Side-chain replacements in an antibody Fv designed against ThiS

The target is the bacterial sulfur carrier protein ThiS.

Target sequence: MTIKVNGKDILIEKAVTVKELLEIQKVEMPDYVTVQINDEILDKGDFETLTVKEGDVVEFLYFMGGGAL

Starting Fv, with the heavy chain (HC) and light chain (LC) each numbered sequentially: VH: QVQLVQSGAEVKKPGSSVKVSCKTSGGTSKIYSDNWVRQAPGQGPEWMGRVFPILEITNYAQKFQGRITITADKSTSTAYMELSSLTSEDTAIYYCARIELQRDGTLKRYWGQGTLVTVSS VL: QSVLTQPPSASGTPGQRVTISCSGSSSNIGSEEVNWYQHLPGTAPKLLMSSNDNRASGVPARFSGSKSGTSASLAISGLRSEDEADYYCASADSITDSTVFGGGTKLTVL

This is the structural model for those sequences.
Amino acid sequence: MTIKVNGKDILIEKAVTVKELLEIQKVEMPDYVTVQINDEILDKGDFETLTVKEGDVVEFLYFMGGGAL
Amino acid sequence: QVQLVQSGAEVKKPGSSVKVSCKTSGGTSKIYSDNWVRQAPGQGPEWMGRVFPILEITNYAQKFQGRITITADKSTSTAYMELSSLTSEDTAIYYCARIELQRDGTLKRYWGQGTLVTVSS
Amino acid sequence: QSVLTQPPSASGTPGQRVTISCSGSSSNIGSEEVNWYQHLPGTAPKLLMSSNDNRASGVPARFSGSKSGTSASLAISGLRSEDEADYYCASADSITDSTVFGGGTKLTVL
């Protein structure tokens, strides 16, 4: 199946969870990444259960240390 | 309009704990942190810690490590700060403040009205 | 003891320019952006400046900010009596992964 990750087409042989996708993509600082799928921000609690689907548009976003007040 | 509404004023005895709530309405981003700041009489503001609810990450100022707990309930859009082992030096106005990451990459900051916590024997 | 250092007071007469300094270190102001707040007792702090020199929405152009090295400055030109308030600087600190504040400056308009 093909999904888009940060604007780049990625071929994966089977459905993977969001957690597995983070591992396959070797995402830096995975505890601090925000995951957006099809313009919706995914809660961290769903990373282990939600699977990516054919044609999903996935974005990895970083909130730069949360900023200062 | 984003609005942060805090729980009411509290009077506590030394050695007890306090838990202050902060409910957000009208939030425009899921990418945010809820921060806790206090200001004692005659002192400048002091950052206590924060939570990133969607990331499930918390950070605490070293001064409060071990006696502060910050949590969030995403279903009610409410953050909580609990401070234990209170002393008179913990008498302050406690603020919650939200930093939201906007779609254009900018940050917006929103503050609650403050909660007076008085610790006296 | 505040992490950032501000003068405890400042004063000016209407129409004058006043500056308020904020001194930090390489782990905060030296490497991070500075925000400024106006604070009236009994109210929430009001953001005046973000990212060193960006005025918040609704803040008059007579407020300006700057940063050099490990220090920042808030300037208020055309001073008005309504500017009488407490002013605080804030910055991230990259070592403590936190927001740090100044002790505040009480501005009196004479």

All structures and binding outcomes here are computed predictions, and none comes from an assay.

Step 1. What HC Asn35Ile + HC Arg109Trp does is reduce predicted binding. In the starting design, which is the first parent, HC Asn35 (CDR-H1) and HC Arg109 (CDR-H3) both lie against the target's C-terminal Leu69, and the arginine hydrogen-bonds to the backbone of target Ala68. The variant cannot be placed reliably on the target. Bulky hydrophobic groups may suit this exposed backbone poorly, though neither replacement is tested alone. The parent is kept.

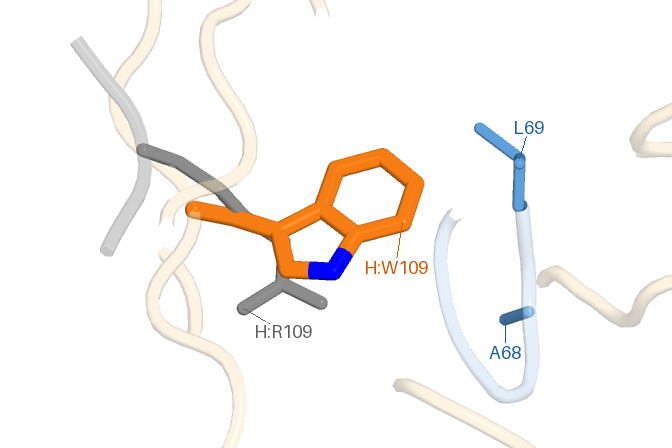
HC Arg109Trp near target Ala68 and Leu69, with the old side chain in gray, the new one in orange and target residues in blue. Here and below, any dashes link polar atoms that lie close in one sampled model; the discussion ignores those that don't recur across predictions.

Step 2. Under the HC Leu55Thr + HC Ile57Leu variant, interaction with the target is predicted to be disfavoured. Both original CDR-H2 side chains rest on target Tyr32, and HC Leu55 also makes a backbone hydrogen bond to target Lys44. No dependable bound structure emerges, so a poorer hydrophobic fit around the tyrosine ring is only an inference. Both replacements are dropped.

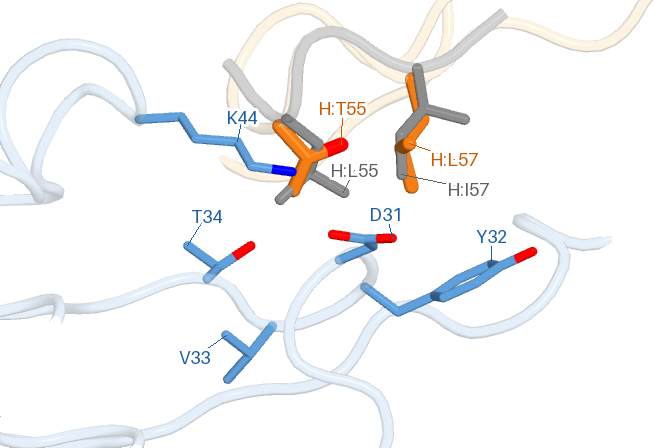
HC Leu55Thr + HC Ile57Leu, with target Asp31 to Thr34 and Lys44.

Step 3. When HC Leu101Phe + LC Thr99Tyr is introduced, the modelled complex is tighter. In CDR-H3, HC Phe101 keeps the leucine's contact with target Phe63, now pairing two aromatic rings. In CDR-L3, LC Tyr99 gives up the threonine's hydrogen bond to the target Leu69 backbone but covers both Ala68 and Leu69. Elsewhere, HC Phe52 moves from target Phe63 and Gly66 to Met64, HC Ile54 reaches target Asp43, HC Arg103 bonds to the target Asp39 backbone, and HC Arg50 loses its bond to target Gly65. The larger rings plausibly bury more surface, but their contributions cannot be separated. This variant becomes the parent.

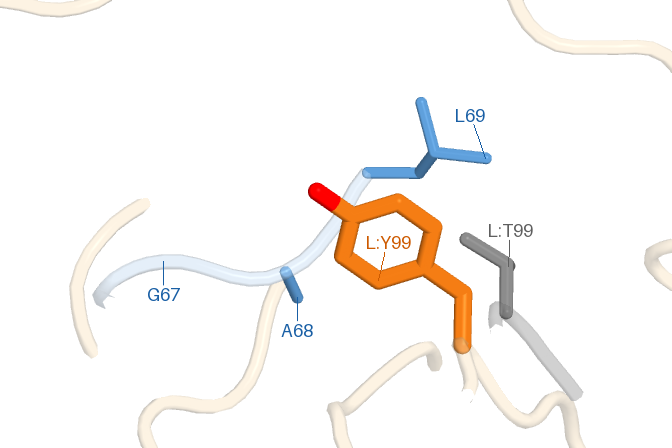
LC Thr99Tyr, with target Gly67, Ala68 and Leu69.

Step 4. LC Ala90Trp yields a binder that is expected to grip the target less firmly than the parent does. The CDR-L3 alanine only grazes target Ala68 and Leu69. Tryptophan presses against both, but LC Asn35 in CDR-L1 loses its hydrogen bonds to their backbone and its packing with Ala68. The indole probably crowds the pocket holding the target's tail, costing more in polar contacts than it adds in packing. The alanine stays.

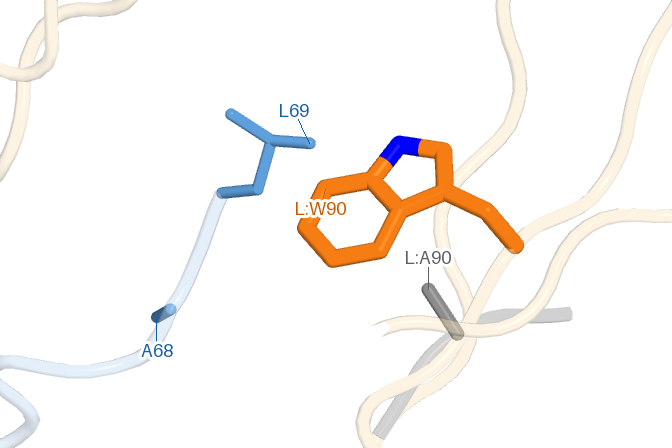
LC Ala90Trp, with target Ala68 and Leu69.

Step 5. The HC Ile54Leu change seems to help predicted binding. At this CDR-H2 position, isoleucine contacts target Ile41 and Asp43, whereas leucine contacts only Ile41. The gains appear nearby: HC Lys30 forms a hydrogen bond to the target Ile41 backbone and a salt bridge with Asp43, and HC Glu56 meets target Lys44, although HC Ile31 leaves target Thr34. Moving the side-chain branch one carbon outward may let the neighbouring loops settle better. HC Leu54 is carried forward.

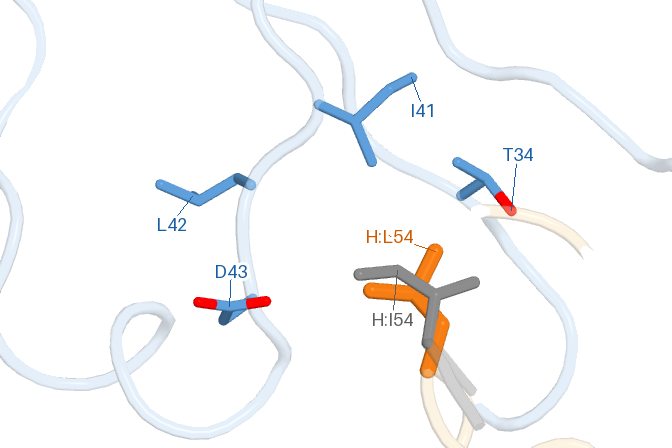
HC Ile54Leu, with target Thr34, Ile41, Leu42 and Asp43.

Step 6. The computed affinity of the HC Ser29Tyr + HC Arg109Pro variant, set against the parent, comes out far behind. HC Ser29 in CDR-H1 has no stable target contact, while HC Arg109 holds target Ala68 and Leu69. The variant has no reliable binding geometry. Proline cannot donate the arginine's hydrogen bond and may also distort CDR-H3, which makes it the chemically likelier cause. The parent is unchanged.

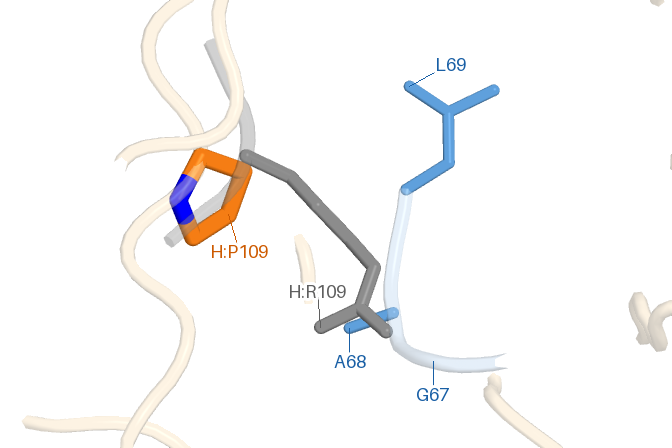
HC Arg109Pro, with target Gly67, Ala68 and Leu69.

Step 7. What HC Ser29Tyr does on its own is lower predicted binding. Neither serine nor tyrosine steadily touches the target, and the only contact change is a new hydrogen bond from HC Arg103 to target Gln36, so the contacts do not explain the loss. The drop is smaller than in step 6, suggesting that the proline adds a penalty there. The serine is retained.

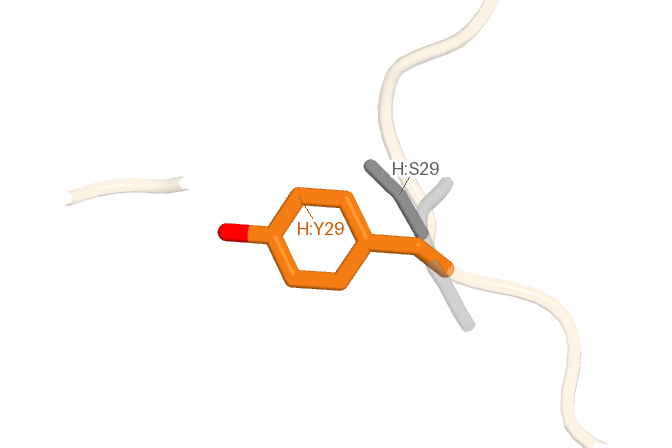
HC Ser29Tyr, with no target residue close enough to be drawn.

Step 8. Under the HC Leu107Lys variant, interaction with the target is expected to be essentially unaffected. This CDR-H3 leucine skims target Gly66 and Gly67. Lysine hydrogen-bonds to the Gly66 backbone, and HC Arg103 gains contact with target Ile41. The new bond may only repay the cost of ordering and partly desolvating a flexible, charged side chain. The replacement is not adopted.

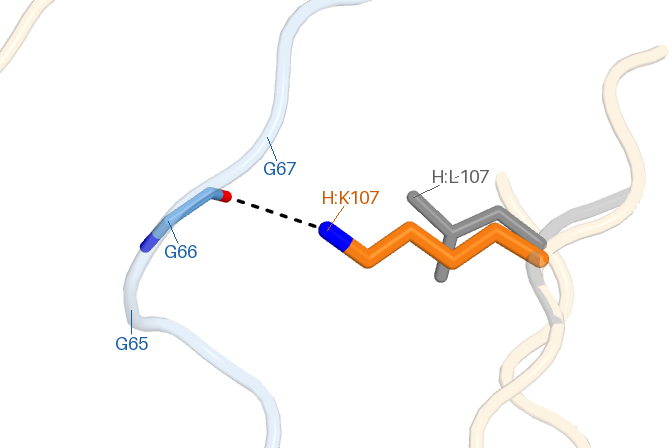
HC Leu107Lys, with target Gly65, Gly66 and Gly67.

Step 9. When HC Ser33Thr is introduced, the predicted complex is tighter. Neither residue at this CDR-H1 position makes a lasting target contact, but CDR-H2 rearranges its contacts. HC Leu54 gains a backbone-to-backbone hydrogen bond with target Lys44, while HC Leu55 loses its own bond to that lysine and gains packing with target Val33. The added methyl group probably acts indirectly, perhaps by adjusting how the loops sit together. HC Thr33 joins the parent.

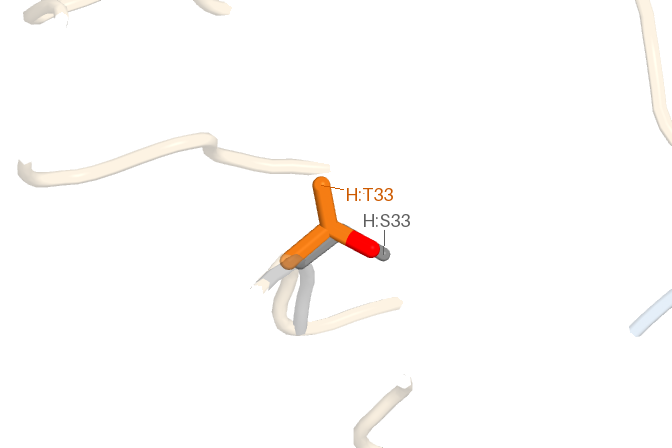
HC Ser33Thr, with no target residue near enough to appear.

Step 10. HC Leu54Ile + HC Arg109Asn yields a binder modelled to hold the target less firmly than the parent does. HC Ile54 still touches target Ile41 and Asp43 but lacks the backbone bond with Lys44. HC Lys30 loses both its hydrogen bond and its salt bridge, and HC Leu55 leaves target Val33. HC Asn109 bonds to the backbone of target Leu69 instead of Ala68, and HC Ile99, HC Trp111 and LC Leu47 gain contacts with the tail. The losses at HC Lys30 mirror the gains of step 5, which implicates the isoleucine without clearing the asparagine. Neither is kept.

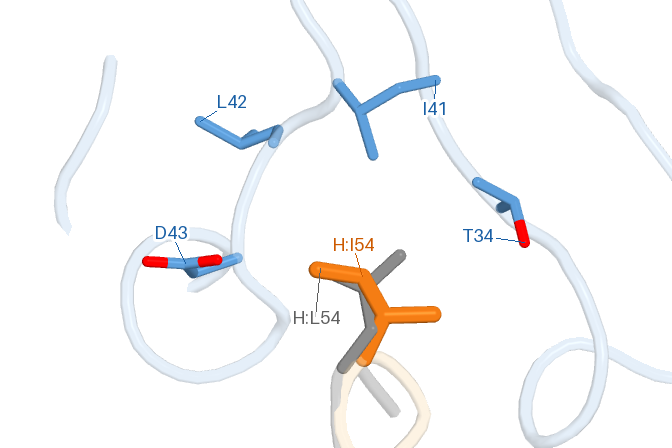
HC Leu54Ile, with target Thr34, Ile41, Leu42 and Asp43.

Step 11. The HC Leu54Tyr change seems to hurt computed binding. Tyrosine spreads over target Thr34, Ile41 and Leu42 and hydrogen-bonds to the Leu42 backbone, but gives up the leucine's contact with Asp43 and backbone bond with Lys44. HC Lys30 and HC Ile31 gain packing, HC Leu55 trades target Val33 for a bond to Lys44, and HC Glu56 loses that lysine. The ring may be too large to leave CDR-H2 seated as before. Leucine remains.

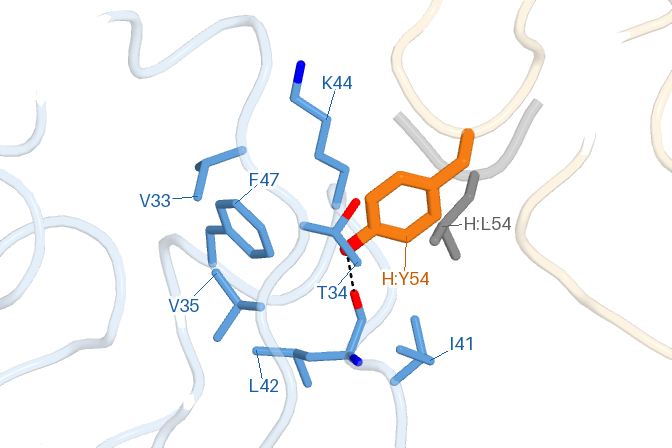
HC Leu54Tyr, with target residues including Thr34, Ile41, Leu42 and Lys44.

Step 12. The predicted affinity of the HC Leu54Met + HC Leu55Gln variant comes out far behind that of the parent. HC Met54 stays on target Ile41 and Asp43 without the backbone bond to Lys44. HC Gln55 exchanges packing against target Tyr32 and Val33 for hydrogen bonds to Thr34 and Lys44. HC Lys30 loses both polar contacts, and HC Glu56 approaches the like-charged target Asp43. HC Arg109 gains a bond to target Gly66 but comes off Leu69. Lost hydrophobic cover and charge repulsion are plausible causes, though neither replacement can be singled out. The parent stands.

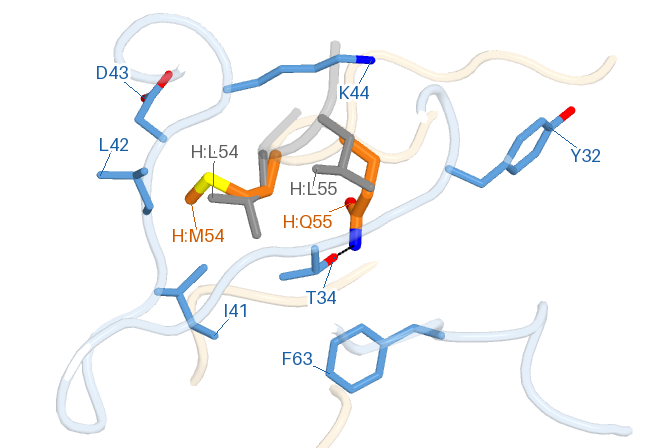
HC Leu54Met + HC Leu55Gln, with target residues including Tyr32, Thr34, Ile41, Asp43 and Lys44.

Step 13. What HC Leu55Val + LC Tyr99Trp does is sharply reduce predicted binding. The shorter HC Val55 loses target Tyr32 and Val33 and makes a backbone bond to Lys44, while HC Leu54 and HC Glu56 lose their contacts with that lysine. LC Trp99 still covers target Ala68 and Leu69, but LC Asn35 loses its bond to Ala68. New contacts from HC Lys30 to target Ile41 and from HC Thr33 to target Gly66 do not compensate. Both ends of the interface are disturbed, so either replacement may be responsible, and both are discarded.

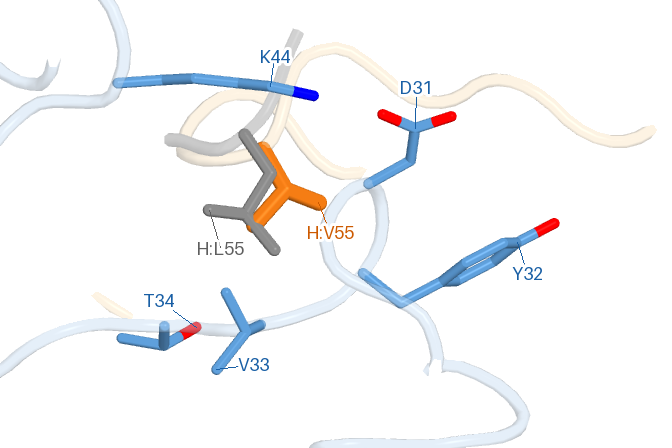
HC Leu55Val, with target Asp31 to Thr34 and Lys44.

Step 14. Under the HC Arg103Lys variant, the modelled interaction is about the same. The CDR-H3 arginine makes only marginal contact with target Gln36, and lysine is similarly marginal at target Asp39. Exchanging one long, positive side chain for another at the rim apparently matters little. The parent keeps its arginine.

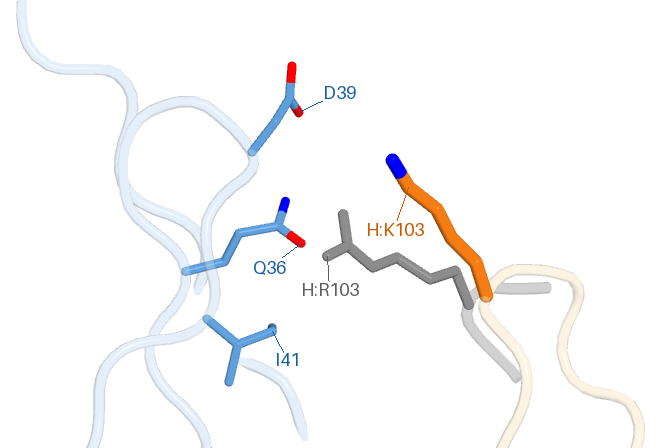
HC Arg103Lys, with target Gln36, Asp39 and Ile41.

Step 15. When LC Ser91Glu is introduced, the predicted strength of the complex is little different. The CDR-L3 serine brushes target Ala68, and glutamate has no persistent contact. New hydrogen bonds join LC Asp97 to target Tyr32 and LC Tyr99 to the target Leu69 backbone, while HC Arg109 and LC Asn35 lose their hold on target Ala68. These gains and losses seem to cancel, and the parent is retained.

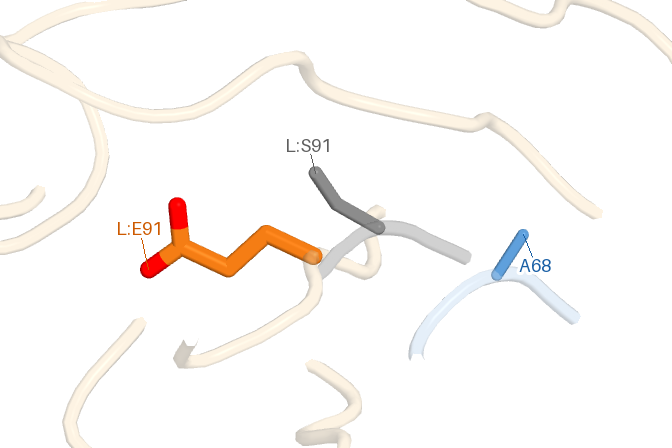
LC Ser91Glu, with target Ala68.

Step 16. HC Leu54Gln yields a binder predicted to grip the target less firmly than the parent does. Glutamine keeps the contact with target Ile41 and the backbone bond with Lys44, and adds hydrogen bonds to Thr34 and the Leu42 backbone. It no longer lies against target Asp43, and HC Arg109 loses its packing with target Leu69. Desolvating the amide may cost more than its bonds return. Taken with the other variants here, this suggests that leucine's shape and nonpolar character both matter. The replacement is set aside.

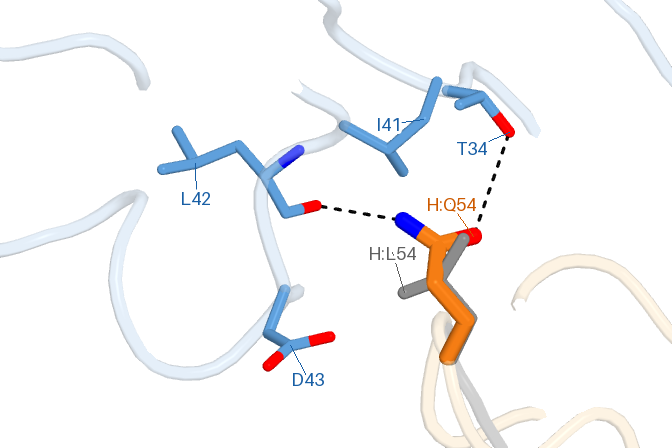
HC Leu54Gln, with target Thr34, Ile41, Leu42 and Asp43.

Step 17. The LC Ala92Ile change seems to do next to nothing for predicted binding. In CDR-L3, isoleucine turns the alanine's faint contact with target Gly67 and Ala68 into full packing, with no changes elsewhere. These two small residues may offer too little hydrophobic surface to reward it. The alanine is kept.

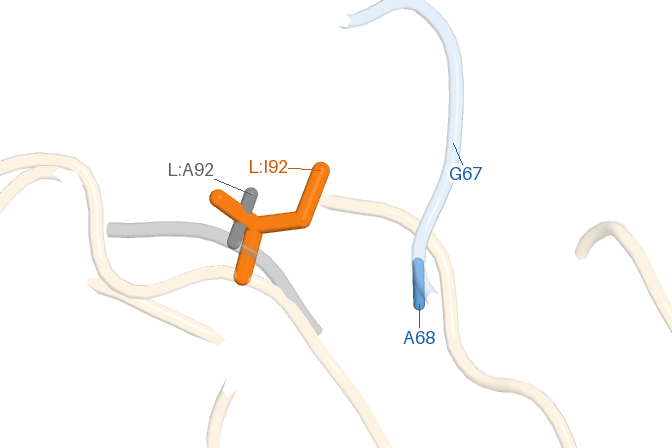
LC Ala92Ile, with target Gly67 and Ala68.

Step 18. The computed affinity of the LC Ser91Val variant, set against the parent, comes out roughly even. Valine loses the serine's slight contact with target Ala68. LC Tyr99 shifts from target Ala68 to Gly67 and bonds to the Leu69 backbone, while HC Ile99 picks up Ala68 and LC Asn35 releases it. As with glutamate, the contacts around the tail seem to be redistributed without net benefit. The parent is unchanged.

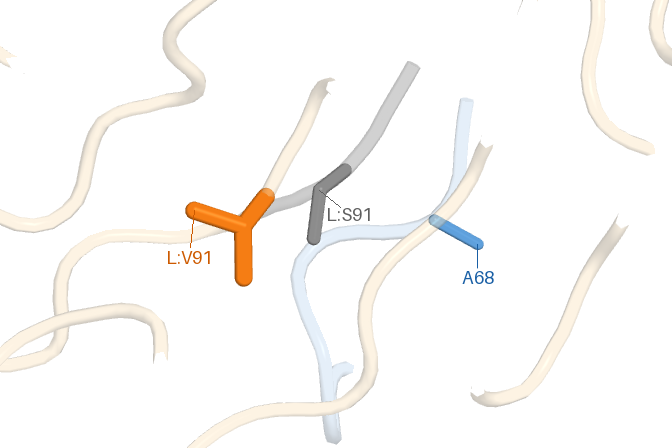
LC Ser91Val, with target Ala68.

The best design overall is the parent formed at step 9, which carries HC Ser33Thr + HC Ile54Leu + HC Leu101Phe + LC Thr99Tyr. Its predicted binding is far better than that of the starting design, and its interface is modelled with moderate confidence.

Final sequence: VH: QVQLVQSGAEVKKPGSSVKVSCKTSGGTSKIYTDNWVRQAPGQGPEWMGRVFPLLEITNYAQKFQGRITITADKSTSTAYMELSSLTSEDTAIYYCARIEFQRDGTLKRYWGQGTLVTVSS VL: QSVLTQPPSASGTPGQRVTISCSGSSSNIGSEEVNWYQHLPGTAPKLLMSSNDNRASGVPARFSGSKSGTSASLAISGLRSEDEADYYCASADSITDSYVFGGGTKLTVL

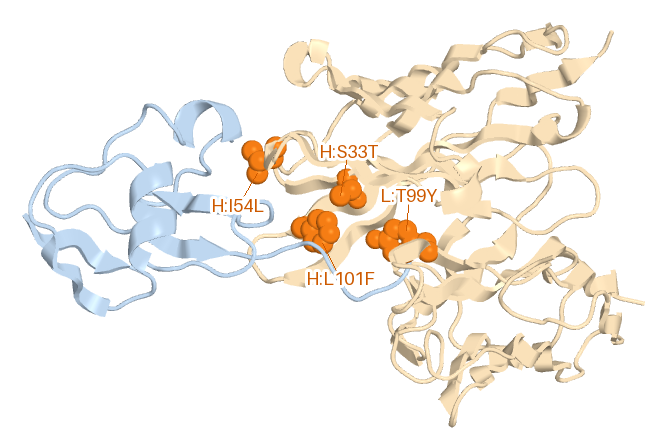
The whole final complex, with the target in pale blue, the binder in pale orange and the side chains that differ from the start as orange spheres.

The predictions favour a binder that encloses the target's C-terminal tail between its two chains. HC Asn35, HC Ile99, HC Arg109, HC Trp111, LC Tyr37, LC Tyr99 and LC Phe101 surround target Leu69, while HC Arg109, LC Asn35 and LC Tyr37 supply hydrogen bonds to the tail's backbone. Aromatic rings at HC 101, against target Phe63, and at LC 99 are favoured as a pair. Tryptophan at LC 90 is disfavoured, as is every variant lacking HC Arg109, although each of those carries a second replacement.

On the body of the target, the predictions favour leucine at HC 54, against Ile41 and Asp43, over isoleucine, tyrosine or glutamine. They also favour aliphatic cover of target Tyr32 and Val33 by HC Leu55, supported at Tyr32 by HC Ile57. All three paired replacements that remove HC Leu55 fare worse. The best model places a positive charge, from HC Lys30 and framework HC Lys74, beside target Asp43, where a nearby acidic group is probably best avoided.

Away from direct contact, the predictions prefer threonine to serine at HC 33 and serine to tyrosine at HC 29. HC 103, HC 107, LC 91 and LC 92 tolerate the replacements tried without benefit. Overall, they favour closely fitting nonpolar side chains that preserve the hydrogen bonds around them, and added bulk or extra polar contacts alone do not ensure a gain.